Shaping a minibinder against N-acetylmuramoyl-L-alanine amidase

The starting design is a 64-residue minibinder that lays a strand and two helices against its target, N-acetylmuramoyl-L-alanine amidase. All structures and effects on binding here are computed from predicted interfaces, not measured.

Target: MREATNYIVVHCSASPASAAHVDAKEIDRWHRKRGWLKIGYHFVITRDAVLQKGRDLDAPGAHVQGHNHEAIGICLVGGTKDDWKTPEDNFTHRQLALLHVILKELRSFYPKANIVGHWELDPKKACPVFDIRKYLADRPELAPVS

Starting design: MTKEERKKYLEEKGIDIKELKEKLKKNKKKGLPYIEKKDGFLRFVMTIESAESFEEAILLFLSQ

Backbone model:
Amino acid sequence: MREATNYIVVHCSASPASAAHVDAKEIDRWHRKRGWLKIGYHFVITRDAVLQKGRDLDAPGAHVQGHNHEAIGICLVGGTKDDWKTPEDNFTHRQLALLHVILKELRSFYPKANIVGHWELDPKKACPVFDIRKYLADRPELAPVS
Amino acid sequence: MTKEERKKYLEEKGIDIKELKEKLKKNKKKGLPYIEKKDGFLRFVMTIESAESFEEAILLFLSQ
């Protein structure tokens, strides 16, 4: 069980816009092949802006080394060109609008959690690829309650 | 907030959790935002335009 929720971490799946099949089931398959018990994220937002549940919200994730006991992980499907490697900001308006709604409602449960991109806790990463700092600055109601 | 605290939070807001879950499952046939389990994963299908009308449903989904 997670003892605290200090972070809500936004991720991407590092997959192309064209890869319409990527969802929680596919990510679960990737993570199990990596040796994990199941999908490491708590929530997934698909290319079609469908919200999927991953791990139980009270369980530690497997999405941010060193912080999984204190962090909720939300994954937006996308983030690369068709080579599955080169970062590309390809998230749809609907994905980003749904993310906003999800984050706003999560504030009800976690008023003090810091919303961050994966790269802010692991600087080697480009994840989630879109400009999360600007996204949050444009949505001040998502700031933690002091 | 723990799962029990989230459940209590929803109940304090006047949400009948069991009744809301059943309504959301039936909504698929009505063309309204709905929940379902597919391929072993719970999912919530909604339009952004309807999200305000379904705030309680979103809270319920996230509370799981």

The binder's second strand pairs with target Leu51 and Lys53 through backbone hydrogen bonds. Its third helix rests on a largely hydrophobic patch that includes target Phe43, Val101, Ile102 and Leu106, while its first helix covers target Phe109 and reaches Asp58. Substitutions are always in the binder, and each mutant is built on and compared with the reference, the best design so far.

1. For binding to the target, leucine 62 to phenylalanine is predicted to be detrimental. In the third helix, leucine meets target Phe43, Ile102, Glu105 and Leu106. The ring keeps these and adds Phe109, but binder Ser63 loses Phe109 and binder Met1 loses its hydrogen bond to target Tyr110. The extra bulk may displace neighbors.

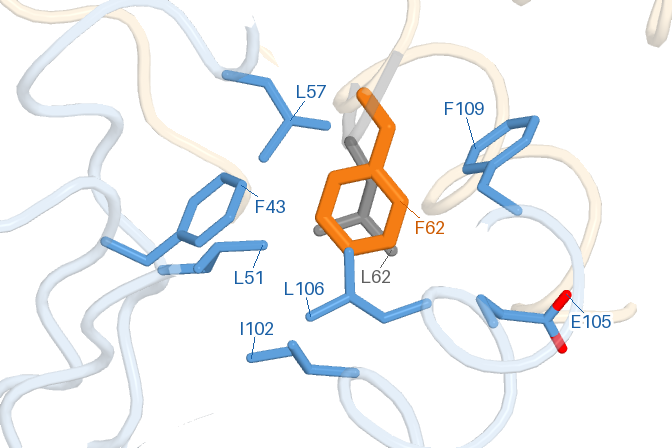
Leucine 62 to phenylalanine near target Phe43, Ile102 and Leu106, with the old side chain gray, the new orange and target residues blue. Only one of the repeated predictions is pictured each time, with dashes for its possible hydrogen bonds; the discussion ignores those that don't recur across predictions.

2. Leucine 10 to phenylalanine with leucine 62 to aspartate computes as strongly negative for binding. The first leucine touches target Phe109 and the second fills the hydrophobic patch, but the mutant cannot be placed reliably. Burying a carboxylate is a plausible cost, though either substitution could contribute.

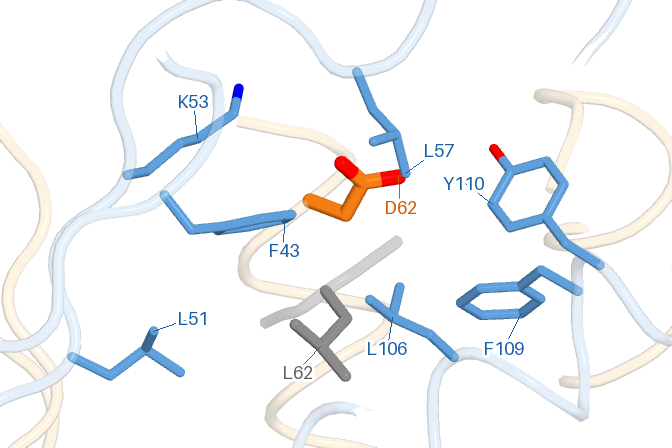
Leucine 62 to aspartate, overlaid on the earlier pose, near target Phe43, Leu106 and Phe109.

3. The arginine 43 to glutamine mutant shows improved predicted binding. Both side chains reach from the binder's strand to target Val50 and Gln52, but glutamine adds a hydrogen bond to Gln52. The shorter, neutral amide seems a better partner there. This mutant becomes the reference.

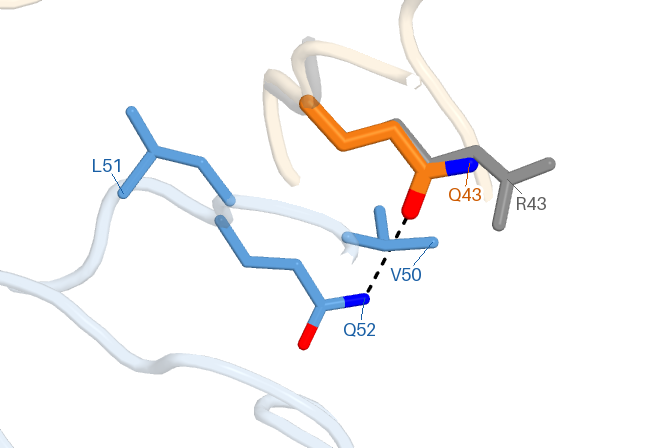
Arginine 43 to glutamine beside target Val50 and Gln52.

4. On this new reference, leucine 62 to phenylalanine is predicted to be detrimental. The ring again adds target Phe109, while binder Ala51 and Ile58 lose target Val101, and binder Glu55 loses a salt bridge to target Lys104. The larger residue probably shifts the helix.

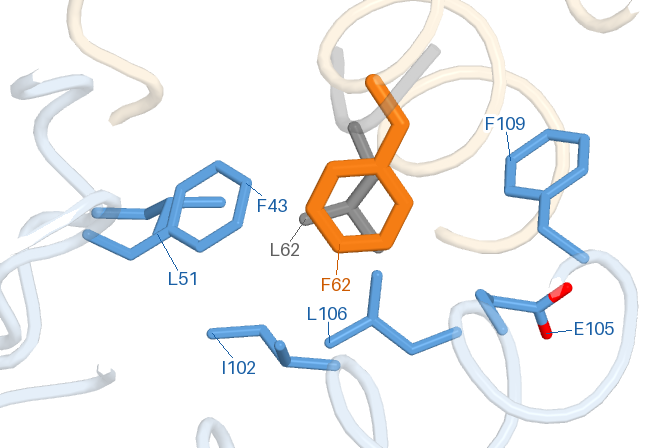
Leucine 62 to phenylalanine among target Phe43, Ile102, Leu106 and Phe109.

5. Combining phenylalanine 44 to tyrosine, glutamate 55 to valine and isoleucine 58 to phenylalanine computes as strongly negative. Tyr44 preserves the strand pairing, but Val55 cannot form the salt bridge to target Lys104. Phe58 leaves target Val101 and spreads toward Phe43, Leu51, Leu106 and Phe109, while the binder's first helix loses contacts, suggesting crowding.

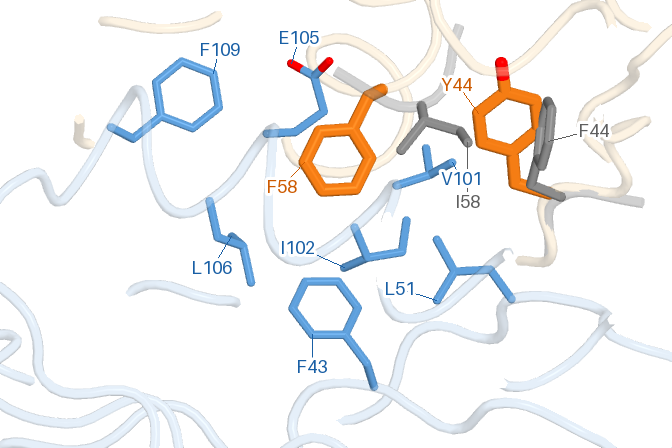
Isoleucine 58 to phenylalanine and phenylalanine 44 to tyrosine near target Phe43, Leu51 and Ile102.

6. The methionine 46 to proline mutant shows essentially unchanged predicted binding. This loop residue trades target Leu98 for Ala49, and binder Ala51 loses target Val101. The exchange appears roughly even, and the reference stays.

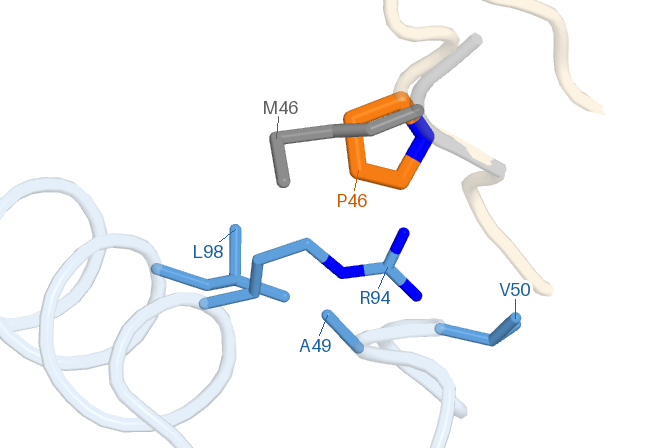
Methionine 46 to proline near target Ala49 and Leu98.

7. Valine 45 to alanine with glutamate 49 to valine is predicted to be highly detrimental. Ala45 still touches target Val50, and Val49 gives up only a faint contact with target Arg94. The contacts explain little, although alanine generally supports a strand less well than valine.

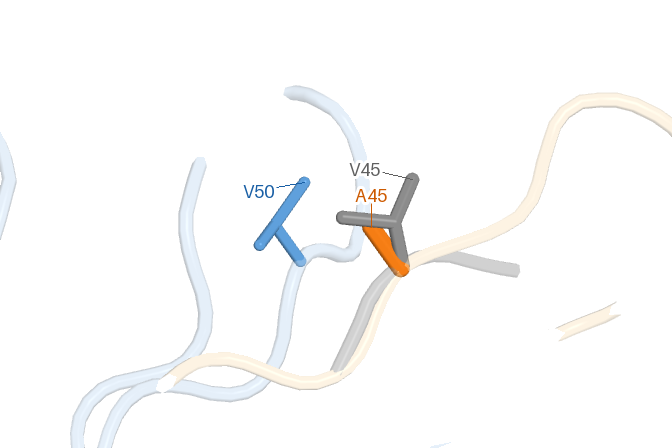
Valine 45 to alanine beside target Val50.

8. Together, aspartate 39 to alanine, phenylalanine 41 to tryptophan and glutamine 43 to valine compute as strongly negative. Trp41 keeps target Ala24, Lys25 and Asp28 and adds Ile39. However, Ala39 loses the salt bridge to target Lys25, and Val43 loses target Val50 and the Gln52 hydrogen bond. Those polar losses may outweigh the larger ring.

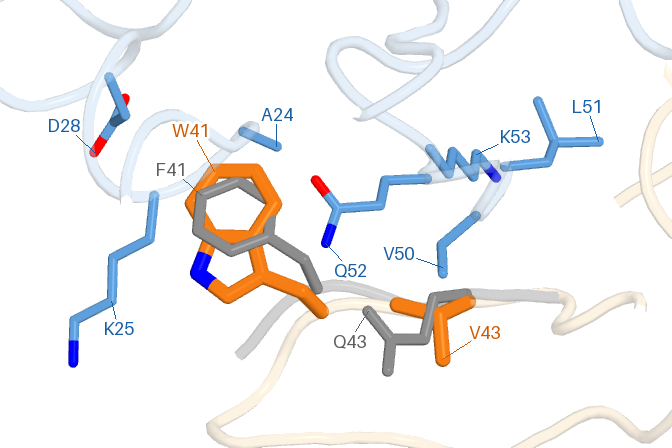
Phenylalanine 41 to tryptophan and glutamine 43 to valine near target Lys25, Asp28 and Gln52.

9. The mutant with phenylalanine 44 to glycine, phenylalanine 61 to methionine and serine 63 to asparagine shows greatly reduced predicted binding. Gly44 keeps its backbone bond but has no side chain to cover target Leu51. Met61 loses target Phe43, and Asn63 only grazes target Phe109. Thinner packing and a floppier strand are plausible causes.

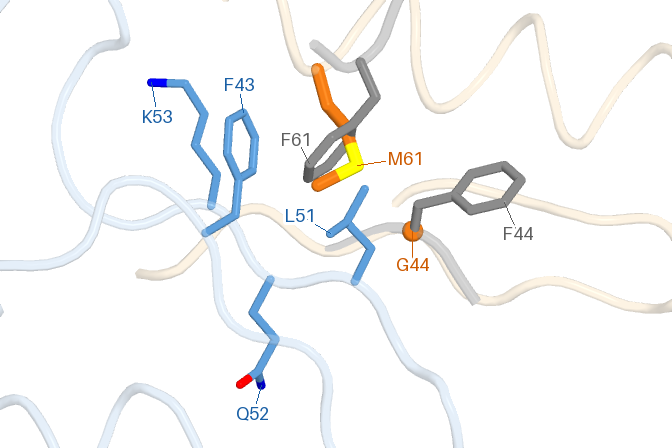
Phenylalanine 61 to methionine and phenylalanine 44 to glycine near target Phe43, Leu51 and Lys53.

10. Lysine 13 to phenylalanine, glutamate 55 to valine and phenylalanine 61 to alanine are jointly predicted to be highly detrimental. Position 13 stays clear of the target, and Val55 forfeits the salt bridge to target Lys104. Ala61 scarcely reaches target Phe43, Leu51 and Lys53, probably leaving a gap where the ring sat.

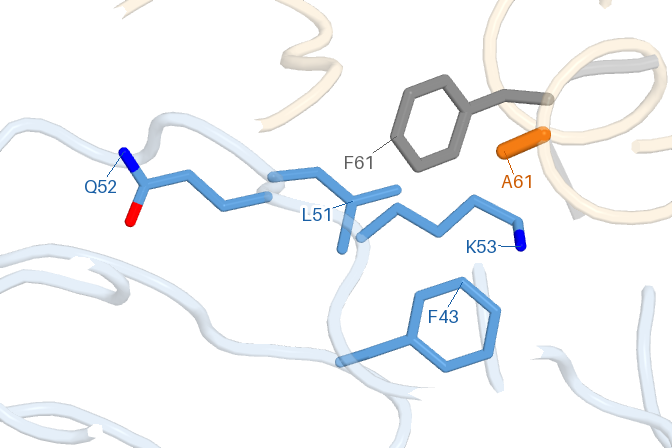
Phenylalanine 61 to alanine facing target Phe43, Leu51 and Lys53.

11. Leucine 42 to aspartate, isoleucine 48 to aspartate and isoleucine 58 to valine together compute as positive for binding. Asp42 keeps its backbone bond to target Lys53 and now also lies against that residue, while Asp48 brushes target Arg94. Val58 retains target Val101, Ile102 and Glu105. Placing acids near basic residues may help, though no substitution is isolated. All three enter the reference.

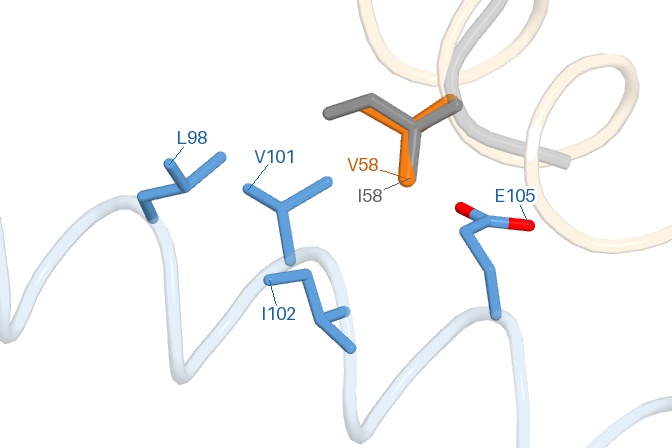
Isoleucine 58 to valine against target Val101, Ile102 and Glu105.

12. The mutant with methionine 1 to tryptophan, leucine 59 to arginine and leucine 62 to tyrosine shows greatly reduced predicted binding. Trp1 only skims target Phe109, and Arg59 gives up Phe109 while forming a salt bridge to target Glu105. Tyr62 leaves leucine's patch for target Leu57, Phe109 and Tyr110, again suggesting that a ring fits poorly there.

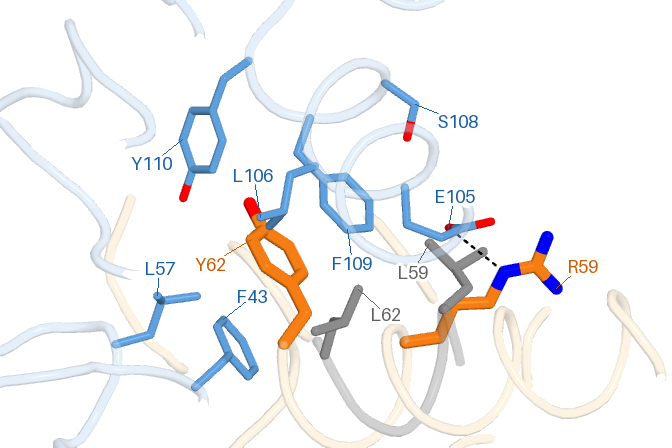
Leucine 62 to tyrosine and leucine 59 to arginine near target Glu105, Phe109 and Tyr110.

13. Methionine 46 to proline with glutamate 49 to lysine is predicted to be beneficial. Pro46 again trades target Leu98 for Ala49, and binder position 49 has no lasting target contact before or after. The contacts do not explain the gain. Proline alone was neutral on an earlier reference, so the lysine or the new context may matter. Both are carried forward.

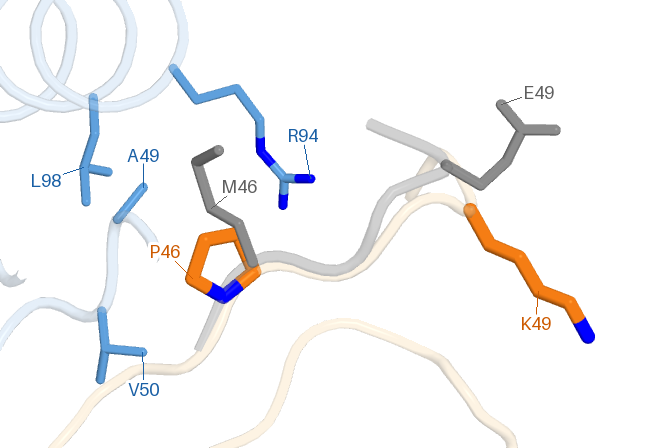
Methionine 46 to proline and glutamate 49 to lysine near target Ala49, Arg94 and Leu98.

14. Valine 58 to isoleucine computes as flat for binding. Either residue meets target Val101, Ile102 and Glu105, so valine stays. This suggests that the gain in mutant 11 owes more to the aspartates.

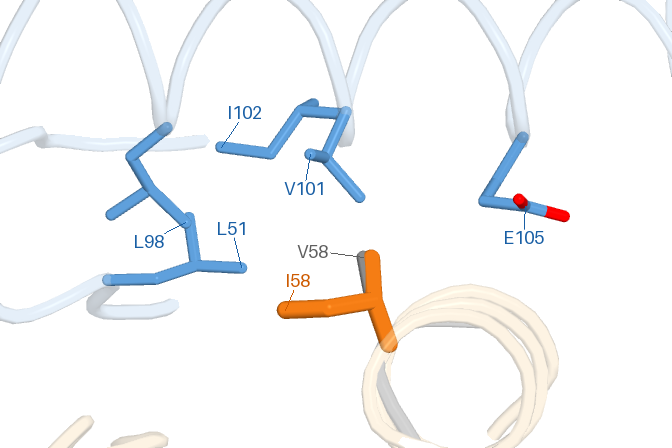
Valine 58 to isoleucine beside target Val101, Ile102 and Glu105.

15. The mutant with glutamate 55 to aspartate and leucine 59 to alanine shows about the same predicted binding. Asp55 preserves the salt bridge to target Lys104, while Ala59 keeps target Glu105 but loses Phe109. This part of the helix apparently tolerates shorter side chains. The reference stays.

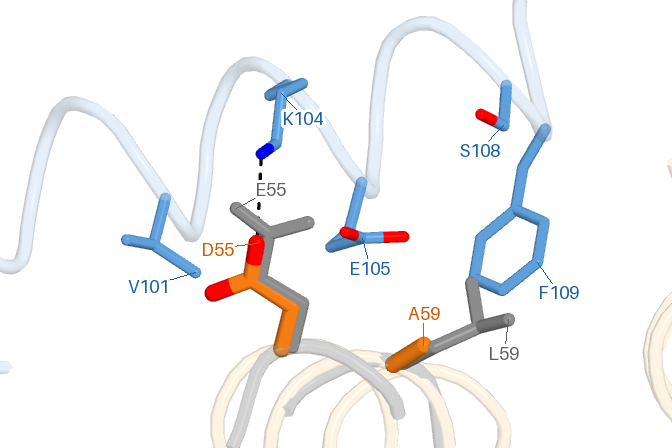
Glutamate 55 to aspartate and leucine 59 to alanine near target Lys104, Glu105 and Phe109.

16. Methionine 1 to phenylalanine, arginine 6 to lysine and phenylalanine 54 to asparagine are together predicted to be highly detrimental. Lys6 keeps the salt bridge to target Asp58 but loses Leu57, and positions 1 and 6 both lose hydrogen bonds to target Tyr110. Asn54 hardly reaches target Val101, which the ring covered. Both helices may be loosened.

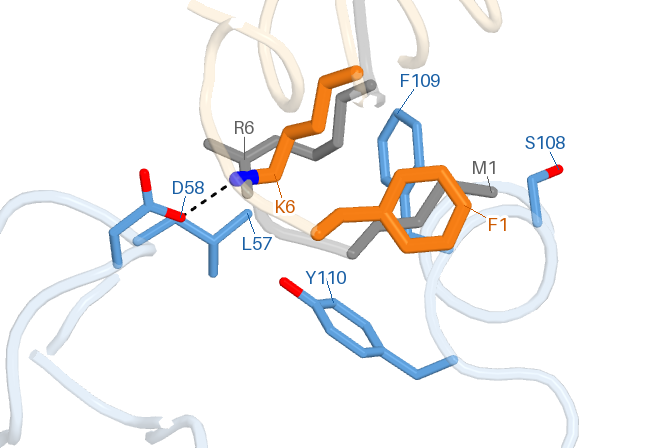
Arginine 6 to lysine and methionine 1 to phenylalanine near target Asp58, Phe109 and Tyr110.

17. Combining aspartate 39 to glutamate, glutamine 43 to glutamate and proline 46 to leucine computes as strongly negative. Glu43 keeps the hydrogen bond to target Gln52, and Leu46 trades target Ala49 for Leu98 and a backbone bond to Arg94. Glu39 loses the salt bridge to target Lys25 despite keeping its charge. That loss, or the new charge at 43, could be responsible.

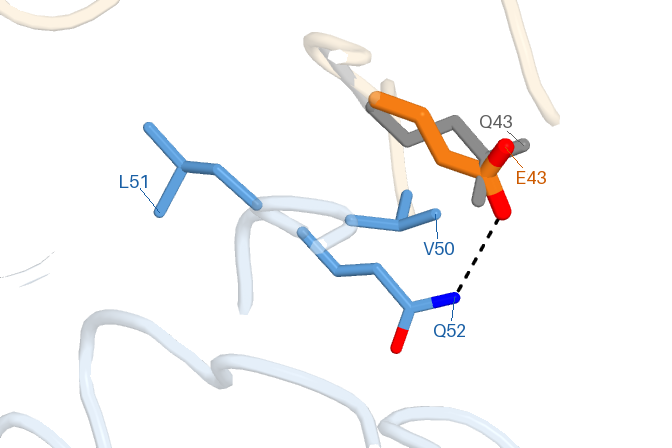
Glutamine 43 to glutamate beside target Val50 and Gln52.

18. The mutant with methionine 1 to phenylalanine, glutamine 43 to tyrosine and phenylalanine 44 to asparagine shows greatly reduced predicted binding. Binder Phe1 and Arg6 lose the hydrogen bonds to target Tyr110, and Tyr43 loses the one to target Gln52. Asn44 maintains the strand pairing but puts a polar group against target Leu51. Any of these could contribute.

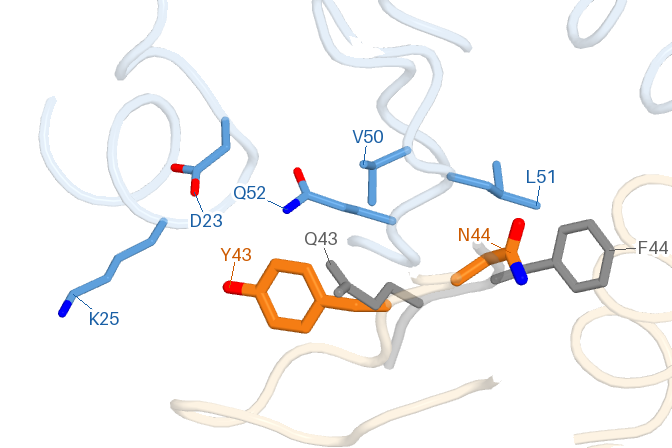
Glutamine 43 to tyrosine and phenylalanine 44 to asparagine near target Val50, Leu51 and Gln52.

19. Arginine 6 to phenylalanine is predicted to be highly detrimental. The ring still meets target Leu57 and Phe109 but loses the Asp58 salt bridge and Tyr110 hydrogen bond. Binder Lys3, Tyr9 and Leu10 also lose contacts, so arginine's polar tip probably anchors the first helix.

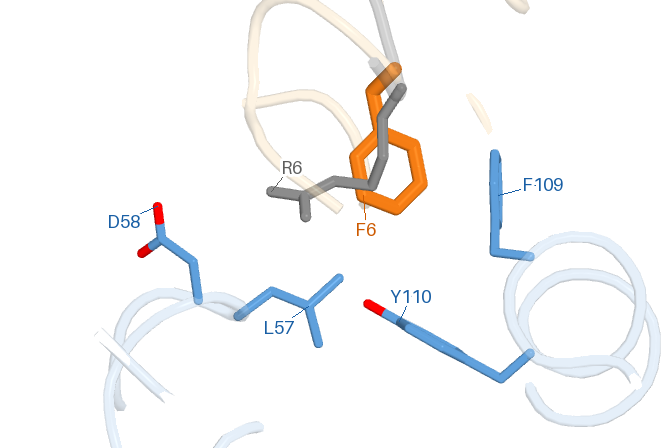
Arginine 6 to phenylalanine among target Leu57, Asp58, Phe109 and Tyr110.

The best design overall is mutant 13, predicted to bind far better than the start, with a confidently modelled interface. It carries Asp42, Gln43, Pro46, Asp48, Lys49 and Val58, and its Asp48 forms a salt bridge with target Arg94.

Final design: MTKEERKKYLEEKGIDIKELKEKLKKNKKKGLPYIEKKDGFDQFVPTDKSAESFEEAVLLFLSQ

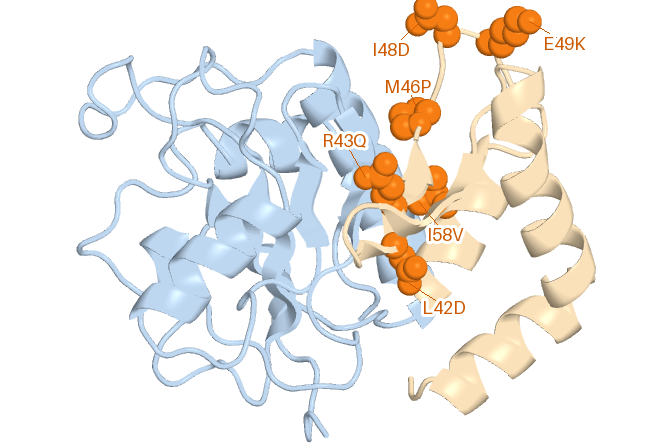
The final complex, with the target pale blue, the binder pale orange and side chains that differ from the start as orange spheres.

The predictions favor a binder with arginine at 6 to engage target Asp58 and Tyr110, glutamine at 43 to hydrogen-bond with target Gln52, and leucine at 62 in the hydrophobic patch. Single substitutions support each of these. Position 58 accepts valine or isoleucine, and the strand pairing with target Leu51 and Lys53 runs through every reference.

Combined substitutions give weaker evidence for aspartates at 39, 42 and 48 facing target Lys25, Lys53 and Arg94, an acid at 55 facing target Lys104, and phenylalanines at 44, 54 and 61. The predictions argue against a ring at 6 or 62 and, less directly, against a ring at 58, a charge at 62, or stripping the side chains at 44 and 61. On this target they favor a snug fit with well-placed polar partners over added bulk.